Designing a nanobody against an HPF/RaiA family ribosome-associated protein

How does a binder grip a surface where small nonpolar patches lie among charged side chains? This site, on an HPF/RaiA family ribosome-associated protein from candidate phyla bacteria, spans a helix, strands and loops. A partner must cover its greasy parts without stranding polar groups away from water.

Target sequence: MFSGGDFHEVARWLQNFAVSHAKRESPRIEAVVEADEAHPTTYGVRLRLGERWSPRIELDFKTVADNRGSLAWCNDLAAQVRNRARDLLGPSPPAAP

Starting nanobody: QLQLQESGPGLVKPSETLSLTCTVSGGFIYALNIINSWIRQPPGKGLEWIGHIYYDGTAKYNPSLKNRVTISVDTSKNQFSLKLSSVTAADTAVYYCARIFSSSGELLSRGQGTLVTVSS

This is the structural model for those sequences.
Amino acid sequence: MFSGGDFHEVARWLQNFAVSHAKRESPRIEAVVEADEAHPTTYGVRLRLGERWSPRIELDFKTVADNRGSLAWCNDLAAQVRNRARDLLGPSPPAAP
Amino acid sequence: QLQLQESGPGLVKPSETLSLTCTVSGGFIYALNIINSWIRQPPGKGLEWIGHIYYDGTAKYNPSLKNRVTISVDTSKNQFSLKLSSVTAADTAVYYCARIFSSSGELLSRGQGTLVTVSS
């Protein structure tokens, strides 16, 4: 096991982190952490409210593993999650196809 | 967009094994807070849960089917599969794969369904 946790342990931490911060904005928001397990180097964090999805937050595995103990890094990630959550709660702008 | 597609034979002989595959596109099977599920609807009847599986291979099955059912996942092919052994006419149904939020039980997506007929 690497310092900072293995790929699956870090994914679980990230899922709990994303859920915690998204739910502070609304309990109706779901958070999903996904990855291409064939190439286990990145995660995608997406939030969903009803039929609406947030843009993906892409995160490198090693970066998360190395920094999840850092307050400054975690505050920045939390802000990103909460910004995505607040955007979902606001009006839906027209999307260009 | 996330899509699910069932594939497999539409006709299976009694006593043989029914085998179906669900292919996920527009997303990944390695996804926390998601369970990968099989459900079926026999003609003129309601939906029946067959079982589900997490990305890590942890599975849970309907007790009425547990001795005959296996669900598996292949994250590298972005697929999950159903095998139901020793089929009879009672297993004739439309089979659906579905992905569900494990936290709430809400449907994320469902395939169109595929009819499997058990017949001589």

All structures and outcomes here are computed predictions, untested by experiment. Numbering runs sequentially along each chain, without an antibody scheme.

At the start, the binder's CDR1 loop lies against the target's helix and the stretch from Glu30 to Glu37. Its CDR3 loop meets target Glu30, Val32, Arg48 and Trp53. Each variant mutates the working design, meaning the best binder so far, and is compared with it. Only improvements are carried forward.

1. Consider Tyr30Val with Asn33His. Does the pair raise, lower or preserve predicted binding? Prediction: it lowers it sharply. Binder Tyr30 rests against target Phe7, His8, Ala11, Ala35 and Glu37, while binder Asn33 hydrogen-bonds to target Glu30 and the Ala31 backbone. The variant cannot be placed reliably. Valine probably covers too little of the patch, though histidine may also disturb the hydrogen bonds.

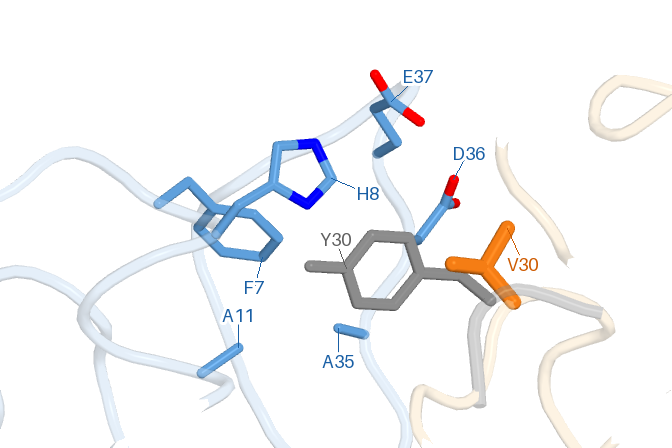
Tyr30Val near target Phe7, His8 and Ala11, with the old side chain gray, the new one orange and target residues blue. The close-ups each come from a single predicted structure, whose polar contacts are dashed; a bond that most other predictions lack is treated as absent in the text.

2. True or false: combining Tyr30Asp, Leu32Phe and Phe101Ile changes modelled binding very little. Prediction: false; it deteriorates greatly. In the working design, binder Leu32 fits against target Ala11, Arg12 and Gln15, and binder Phe101 against target Glu30, Val32 and Arg48. No dependable complex emerges with both reshaped and Tyr30 replaced. The new aspartate may also repel target Glu37.

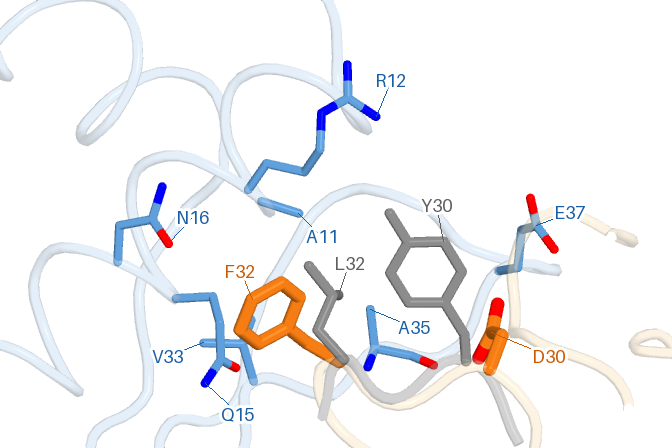
Tyr30Asp and Leu32Phe, overlaid on the earlier pose, near target Ala11, Arg12, Gln15 and Glu37.

3. What's the verdict on Phe101Ala with Leu108Glu? Prediction: unfavourable, with much weaker binding expected. Alanine removes the ring covering target Val32, and glutamate puts a charge where leucine meets target Arg48 and Trp53. The new arrangement is uncertain, but a loss of nonpolar contact across CDR3 is a plausible cause.

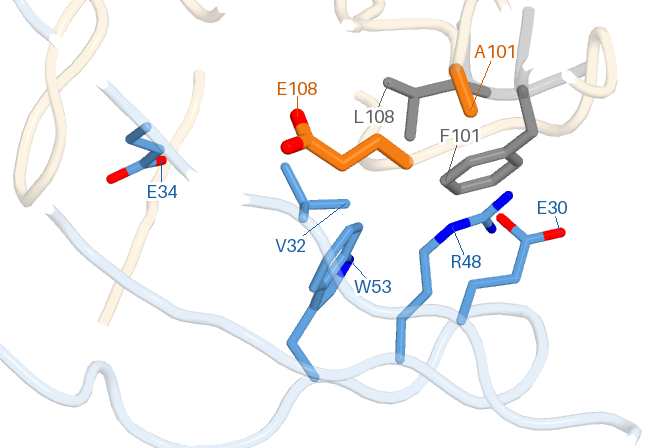
Leu108Glu and Phe101Ala beside target Val32, Arg48 and Trp53.

4. Would you expect Phe28Leu, Ala31Pro and Ser103Gly to loosen the binder's hold? Prediction: yes, the modelled hold loosens greatly. Binder Phe28 lies along target Glu34, Ala35 and Asp36, binder Ala31 touches that same glutamate, and binder Ser103 hydrogen-bonds to target Glu30. The variant finds no clear position. Glycine deletes the bonding hydroxyl, leucine offers less surface and proline may distort CDR1, so any of them could contribute.

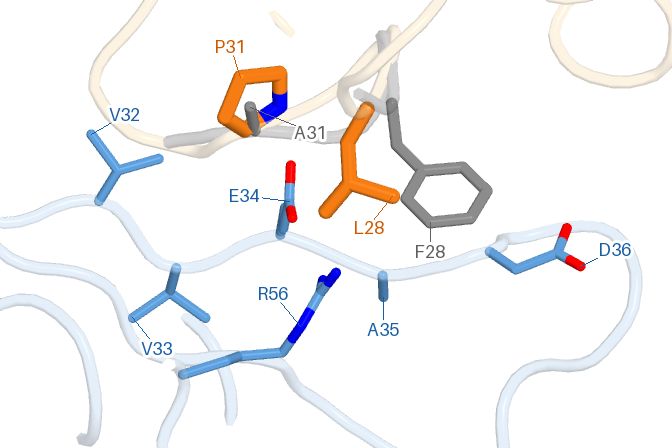
Phe28Leu and Ala31Pro, overlaid on the earlier pose, near target Glu34, Ala35 and Asp36.

5. With Tyr30Phe and Ile100Leu, does the binder become less sticky toward the target? Prediction: no, it is modelled as stickier. Phenylalanine gives up the hydrogen bond to target His8 but keeps the ring's packing and the backbone bond to target Ala35. Binder position 100 makes no lasting target contact before or after, and binder Leu108 loses touch with target Arg48. These contacts do not explain the gain. Both mutations enter the working design.

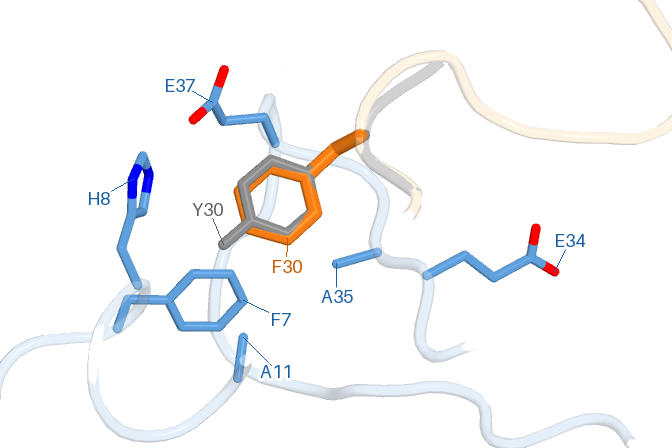
Tyr30Phe among target Phe7, His8, Ala11 and Ala35.

6. What's the likely effect of Phe30Ser with Ser104His? Prediction: a large loss in computed binding. Serine is too small to replace the ring against target Phe7, His8 and Ala11, and histidine replaces a hydroxyl bonded to target Glu30. With no trustworthy placement for the variant, either change remains a suspect.

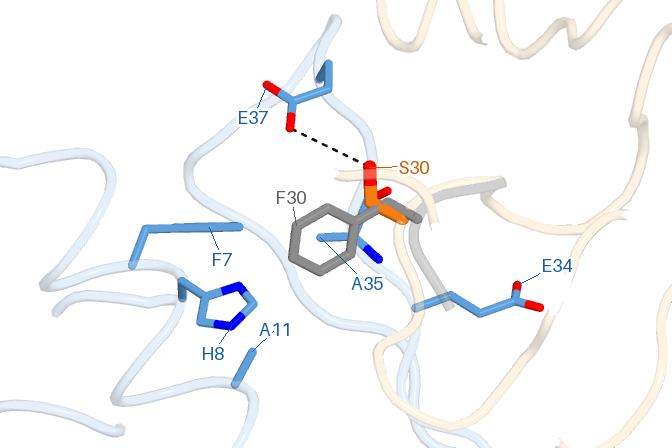
Phe30Ser beside target Phe7, His8 and Ala11.

7. Consider Tyr54Ser, Ser102Ala and Leu108Ile. Do they raise, lower or preserve predicted binding? Prediction: they raise it. Binder positions 54 and 102 have no consistent target contact in either form. Binder Leu108 rests on target Trp53, whereas isoleucine only grazes that residue and target Arg48. An indirect effect on loop shape is possible, but the contacts reveal no cause. All three mutations are kept.

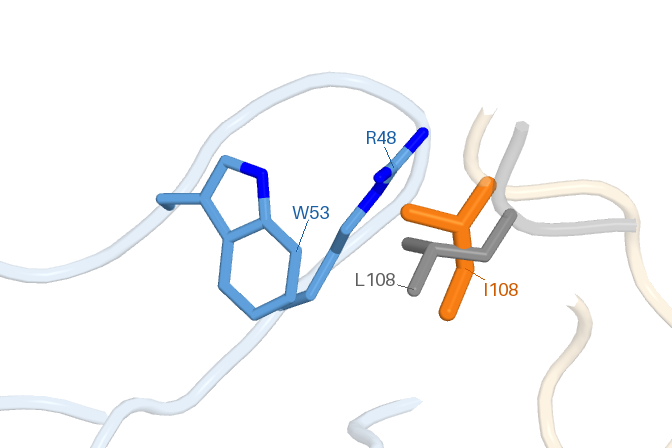
Leu108Ile next to target Arg48 and Trp53.

8. True or false: Phe30Ala, Phe101Tyr and Ser104Gly together change modelled binding very little. Prediction: false; it falls steeply. Alanine strips away the ring facing the target helix, and glycine removes a hydrogen bond to target Glu30. Tyrosine adds a hydroxyl to a ring that now touches target Trp53 as well as Glu30, Val32 and Arg48. The resulting geometry is unresolved, and the effects cannot be separated.

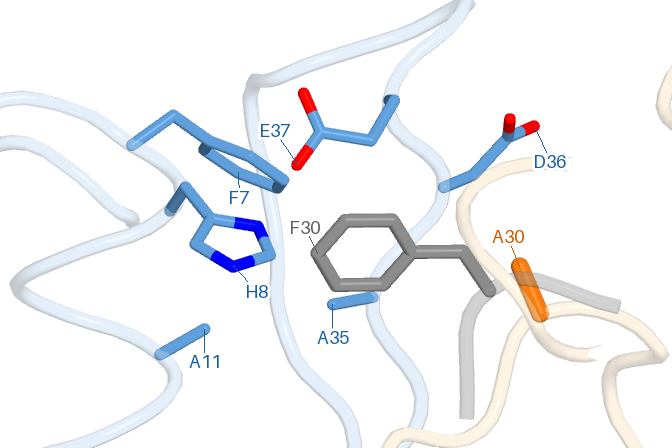
Phe30Ala near target Phe7, His8, Ala11 and Ala35.

9. What's the verdict on Phe30Trp, Leu32Thr and Asn33Ser? Prediction: unfavourable, with weaker binding expected. Tryptophan keeps most of the ring contacts, exchanging target Glu37 for Glu34. Threonine gains packing and a hydrogen bond at target Val33 but leaves target Ala11 and Arg12. Serine still bonds to the target's Ala31 backbone but misses Glu30. The shorter side chains seem to give up more than they gain, although tryptophan may share the blame.

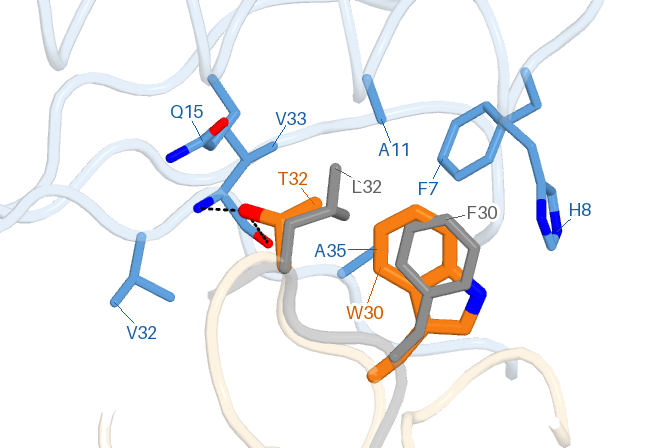
Phe30Trp and Leu32Thr with target Phe7, His8, Gln15 and Val33.

10. Would you expect Phe28Met, Leu32Tyr and Tyr55Phe to loosen the hold? Prediction: yes, the computed hold is far looser. Binder Tyr32 keeps leucine's contacts, adding packing on target Val33 and a hydrogen bond to target His8. Backbone hydrogen bonds also appear from binder Met28 and Gly26 to target Glu34 and Arg46, respectively. However, binder position 28 loses target Ala35, binder Phe30 loses target Ala11, and binder position 55 stops brushing target His8 and Arg12. Tyrosine may crowd the neighbouring ring, but the contacts hardly explain so large a drop.

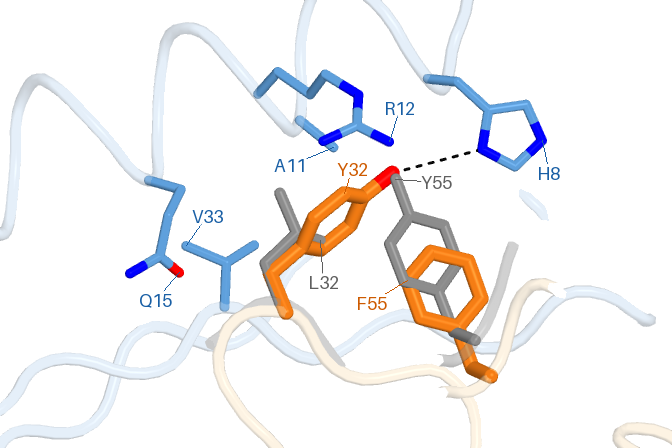
Leu32Tyr and Tyr55Phe near target His8, Ala11, Arg12 and Gln15.

11. With Phe28Arg and Ala31Leu, does the binder become less sticky? Prediction: yes, it is modelled as far less sticky. Arginine might seem suited to target Glu34 and Asp36, yet no convincing complex forms. Phenylalanine's flat face may matter more than charge pairing, or leucine may not fit where alanine only skims target Val32, Val33 and Glu34.

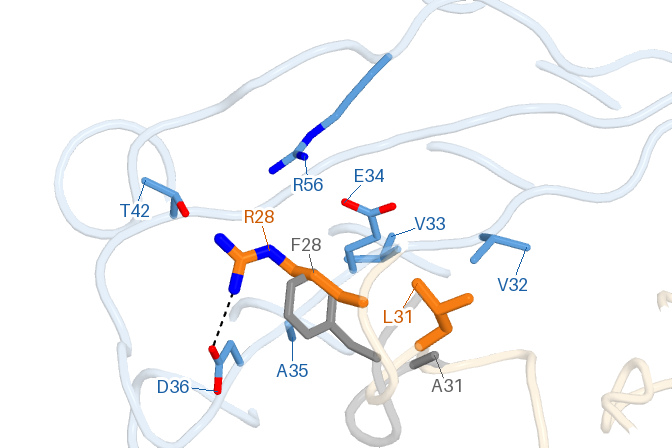
Phe28Arg and Ala31Leu beside target Val32, Glu34 and Asp36.

12. What's the likely effect of Phe28Lys, Asn33Tyr and Ile108Trp? Prediction: a severe loss in computed binding. Lysine replaces the ring along target Ala35 and Asp36, tyrosine replaces the compact amide bonded to target Glu30 and Ala31, and tryptophan adds bulk near target Trp53. Lost packing and crowding are both plausible, though the variant's position is uncertain.

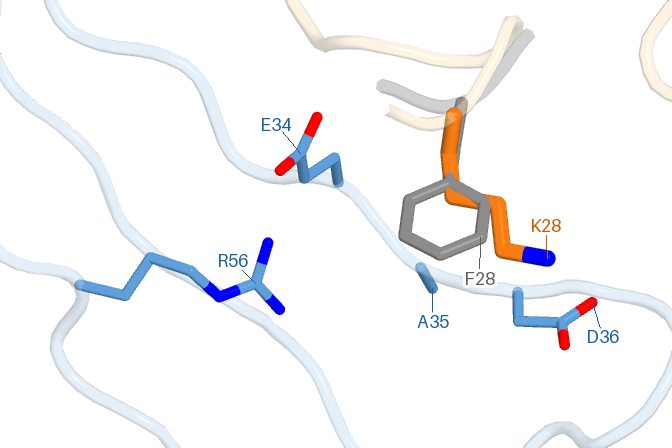
Phe28Lys, overlaid on the earlier pose, near target Glu34, Ala35 and Asp36.

13. Consider Asn33Leu, Ile34Tyr and Ile108Trp. Do they raise, lower or preserve predicted binding? Prediction: they lower it greatly. Leucine is close to asparagine in size, but its side chain cannot hydrogen-bond to target Glu30 or Ala31. Binder Ile34 sits on target Val32, where tyrosine may be too large, and tryptophan again replaces a glancing contact. No reliable structure distinguishes these explanations.

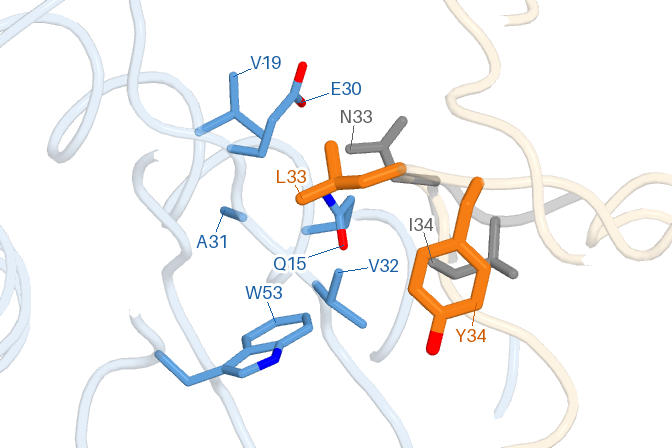
Asn33Leu and Ile34Tyr, overlaid on the earlier pose, near target Glu30, Ala31 and Val32.

14. True or false: Ile34Phe with Phe101Lys changes modelled binding very little. Prediction: false; it deteriorates badly. Both original side chains cover target Val32, and the variant has no well-defined fit. Enlarging one while charging the other probably spoils this shared nonpolar contact, even with target Glu30 nearby as a possible partner for lysine.

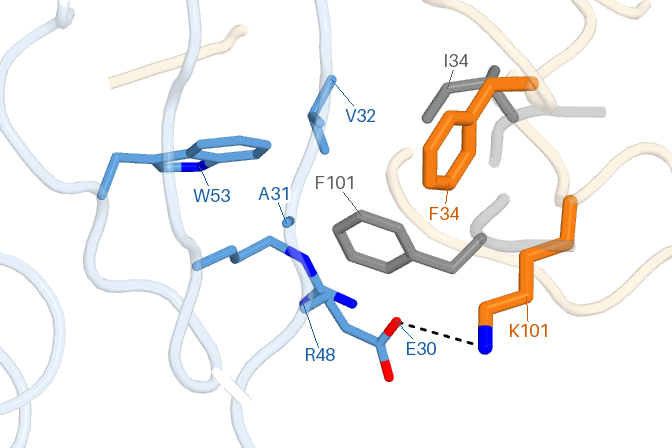
Phe101Lys and Ile34Phe around target Glu30, Val32, Arg48 and Trp53.

15. What's the verdict on Phe30Tyr, Asn36Trp and Thr58Asn? Prediction: favourable, with better binding expected. Tyrosine regains the hydrogen bond to target His8, though it leaves target Ala11. Binder Phe28 loses its packing on target Glu34, and binder Ser104 its bond to target Glu30. Binder positions 36 and 58 make no persistent target contact before or after. Since the reverse change at position 30 accompanies a gain in variant 5, the hydroxyl cannot simply take the credit. All three mutations are carried forward.

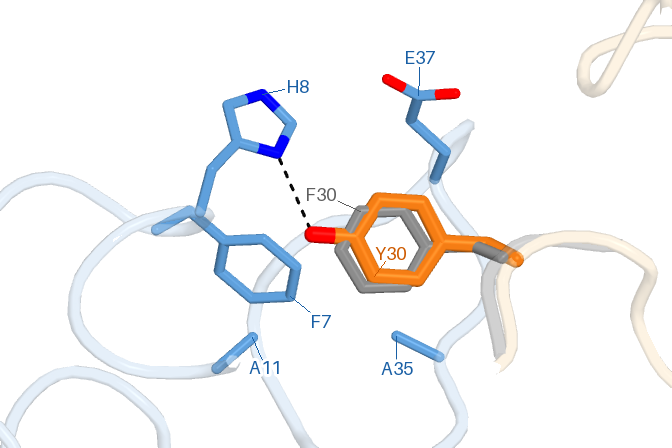
Phe30Tyr among target Phe7, His8, Ala35 and Glu37.

16. Would you expect Phe101Arg with Ser103Arg to loosen the hold? Prediction: yes, the modelled hold loosens drastically. Both positions adjoin target Glu30, so positive charge looks attractive. However, the mutations remove the ring on target Val32 and the hydroxyl bonded to that glutamate, and no credible placement results. The arginines may be too long, or be repelled by target Arg48.

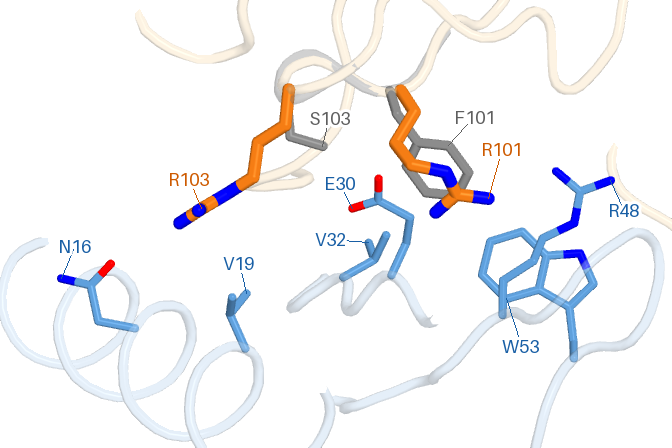
Phe101Arg and Ser103Arg, overlaid on the earlier pose, near target Glu30, Val32 and Arg48.

17. With Phe28Glu, Leu32Asp and Phe101Leu, does the binder become less sticky? Prediction: yes, computed binding is much weaker. One carboxylate replaces the ring beside acidic target Asp36, another replaces the leucine against target Ala11, and binder position 101 loses its aromatic face. The complex is poorly defined, but charge repulsion and lost packing are reasonable guesses.

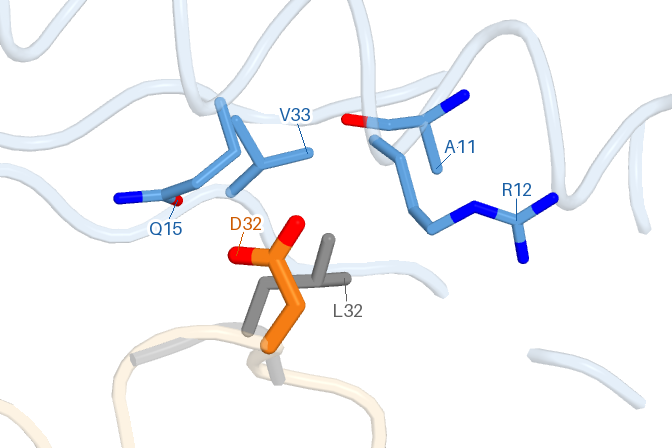
Leu32Asp, overlaid on the earlier pose, near target Ala11, Arg12 and Gln15.

18. What's the likely effect of Leu32Trp, Phe101Tyr and Ile108Val? Prediction: a large loss in modelled binding. Tryptophan may overfill leucine's place against target Ala11, Arg12 and Gln15. Tyrosine brings a polar group to the ring covering target Val32, while valine trims a faint contact with target Arg48 and Trp53. The variant cannot be positioned with confidence, so the cause stays open.

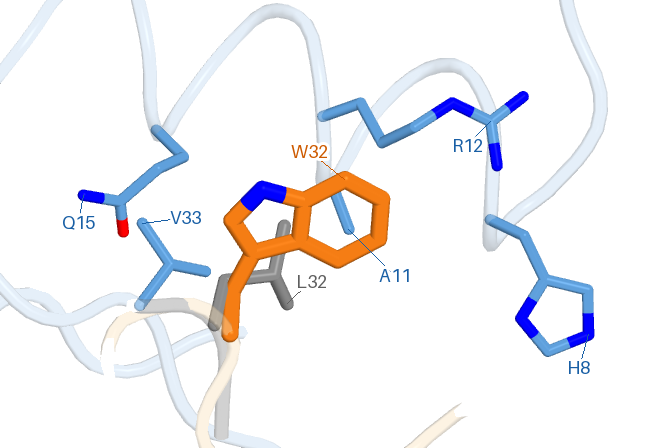
Leu32Trp, overlaid on the earlier pose, near target His8, Ala11, Arg12 and Gln15.

The best design overall is variant 15: QLQLQESGPGLVKPSETLSLTCTVSGGFIYALNIIWSWIRQPPGKGLEWIGHISYDGNAKYNPSLKNRVTISVDTSKNQFSLKLSSVTAADTAVYYCARLFASSGELISRGQGTLVTVSS

It differs from the start by Asn36Trp, Tyr54Ser, Thr58Asn, Ile100Leu, Ser102Ala and Leu108Ile, with position 30 back at tyrosine. Its interface is confidently modelled, and its predicted binding is far better than the starting nanobody's. None of these substituted residues makes a firm target contact, so the benefit may come from supporting the binding loops.

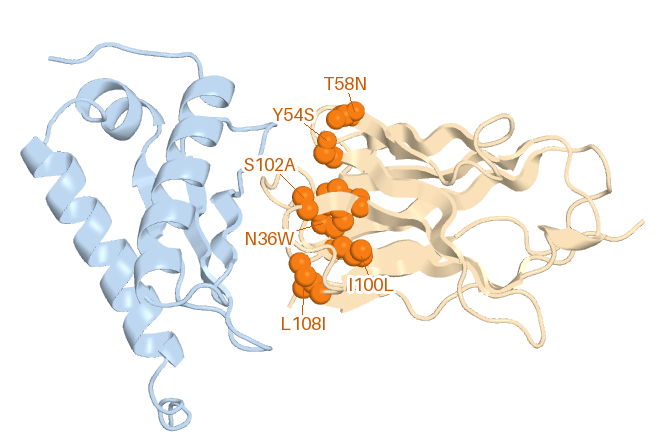
The final complex, with the target pale blue, the binder pale orange and side chains that differ from the start as orange spheres.

What does this target want from a binder? In CDR1, the predictions favour backbone hydrogen bonds from positions 30 and 32 to target Ala35 and Val33, with tyrosine or phenylalanine at 30 and leucine at 32 against the helix. They also favour Phe28 along the target's loop, the small amide of Asn33 bonding to target Glu30 and Ala31, and aliphatic Ile34 on target Val32.

In CDR3, they favour the nonpolar ring of Phe101 across target Val32, Arg48 and Trp53, and the small hydroxyl of Ser103 at target Glu30. Binder Thr75 and Arg99, never varied, complete the interface at target Glu37 and Trp53, respectively.

Because every variant combines mutations, advice on any single position is an inference. Still, the predictions argue against small residues at binder position 30, bulky rings at 32 to 34, and charges in place of Phe28, Leu32 or Phe101, even beside an opposite charge. They favour preserving this contact core and varying the positions around it.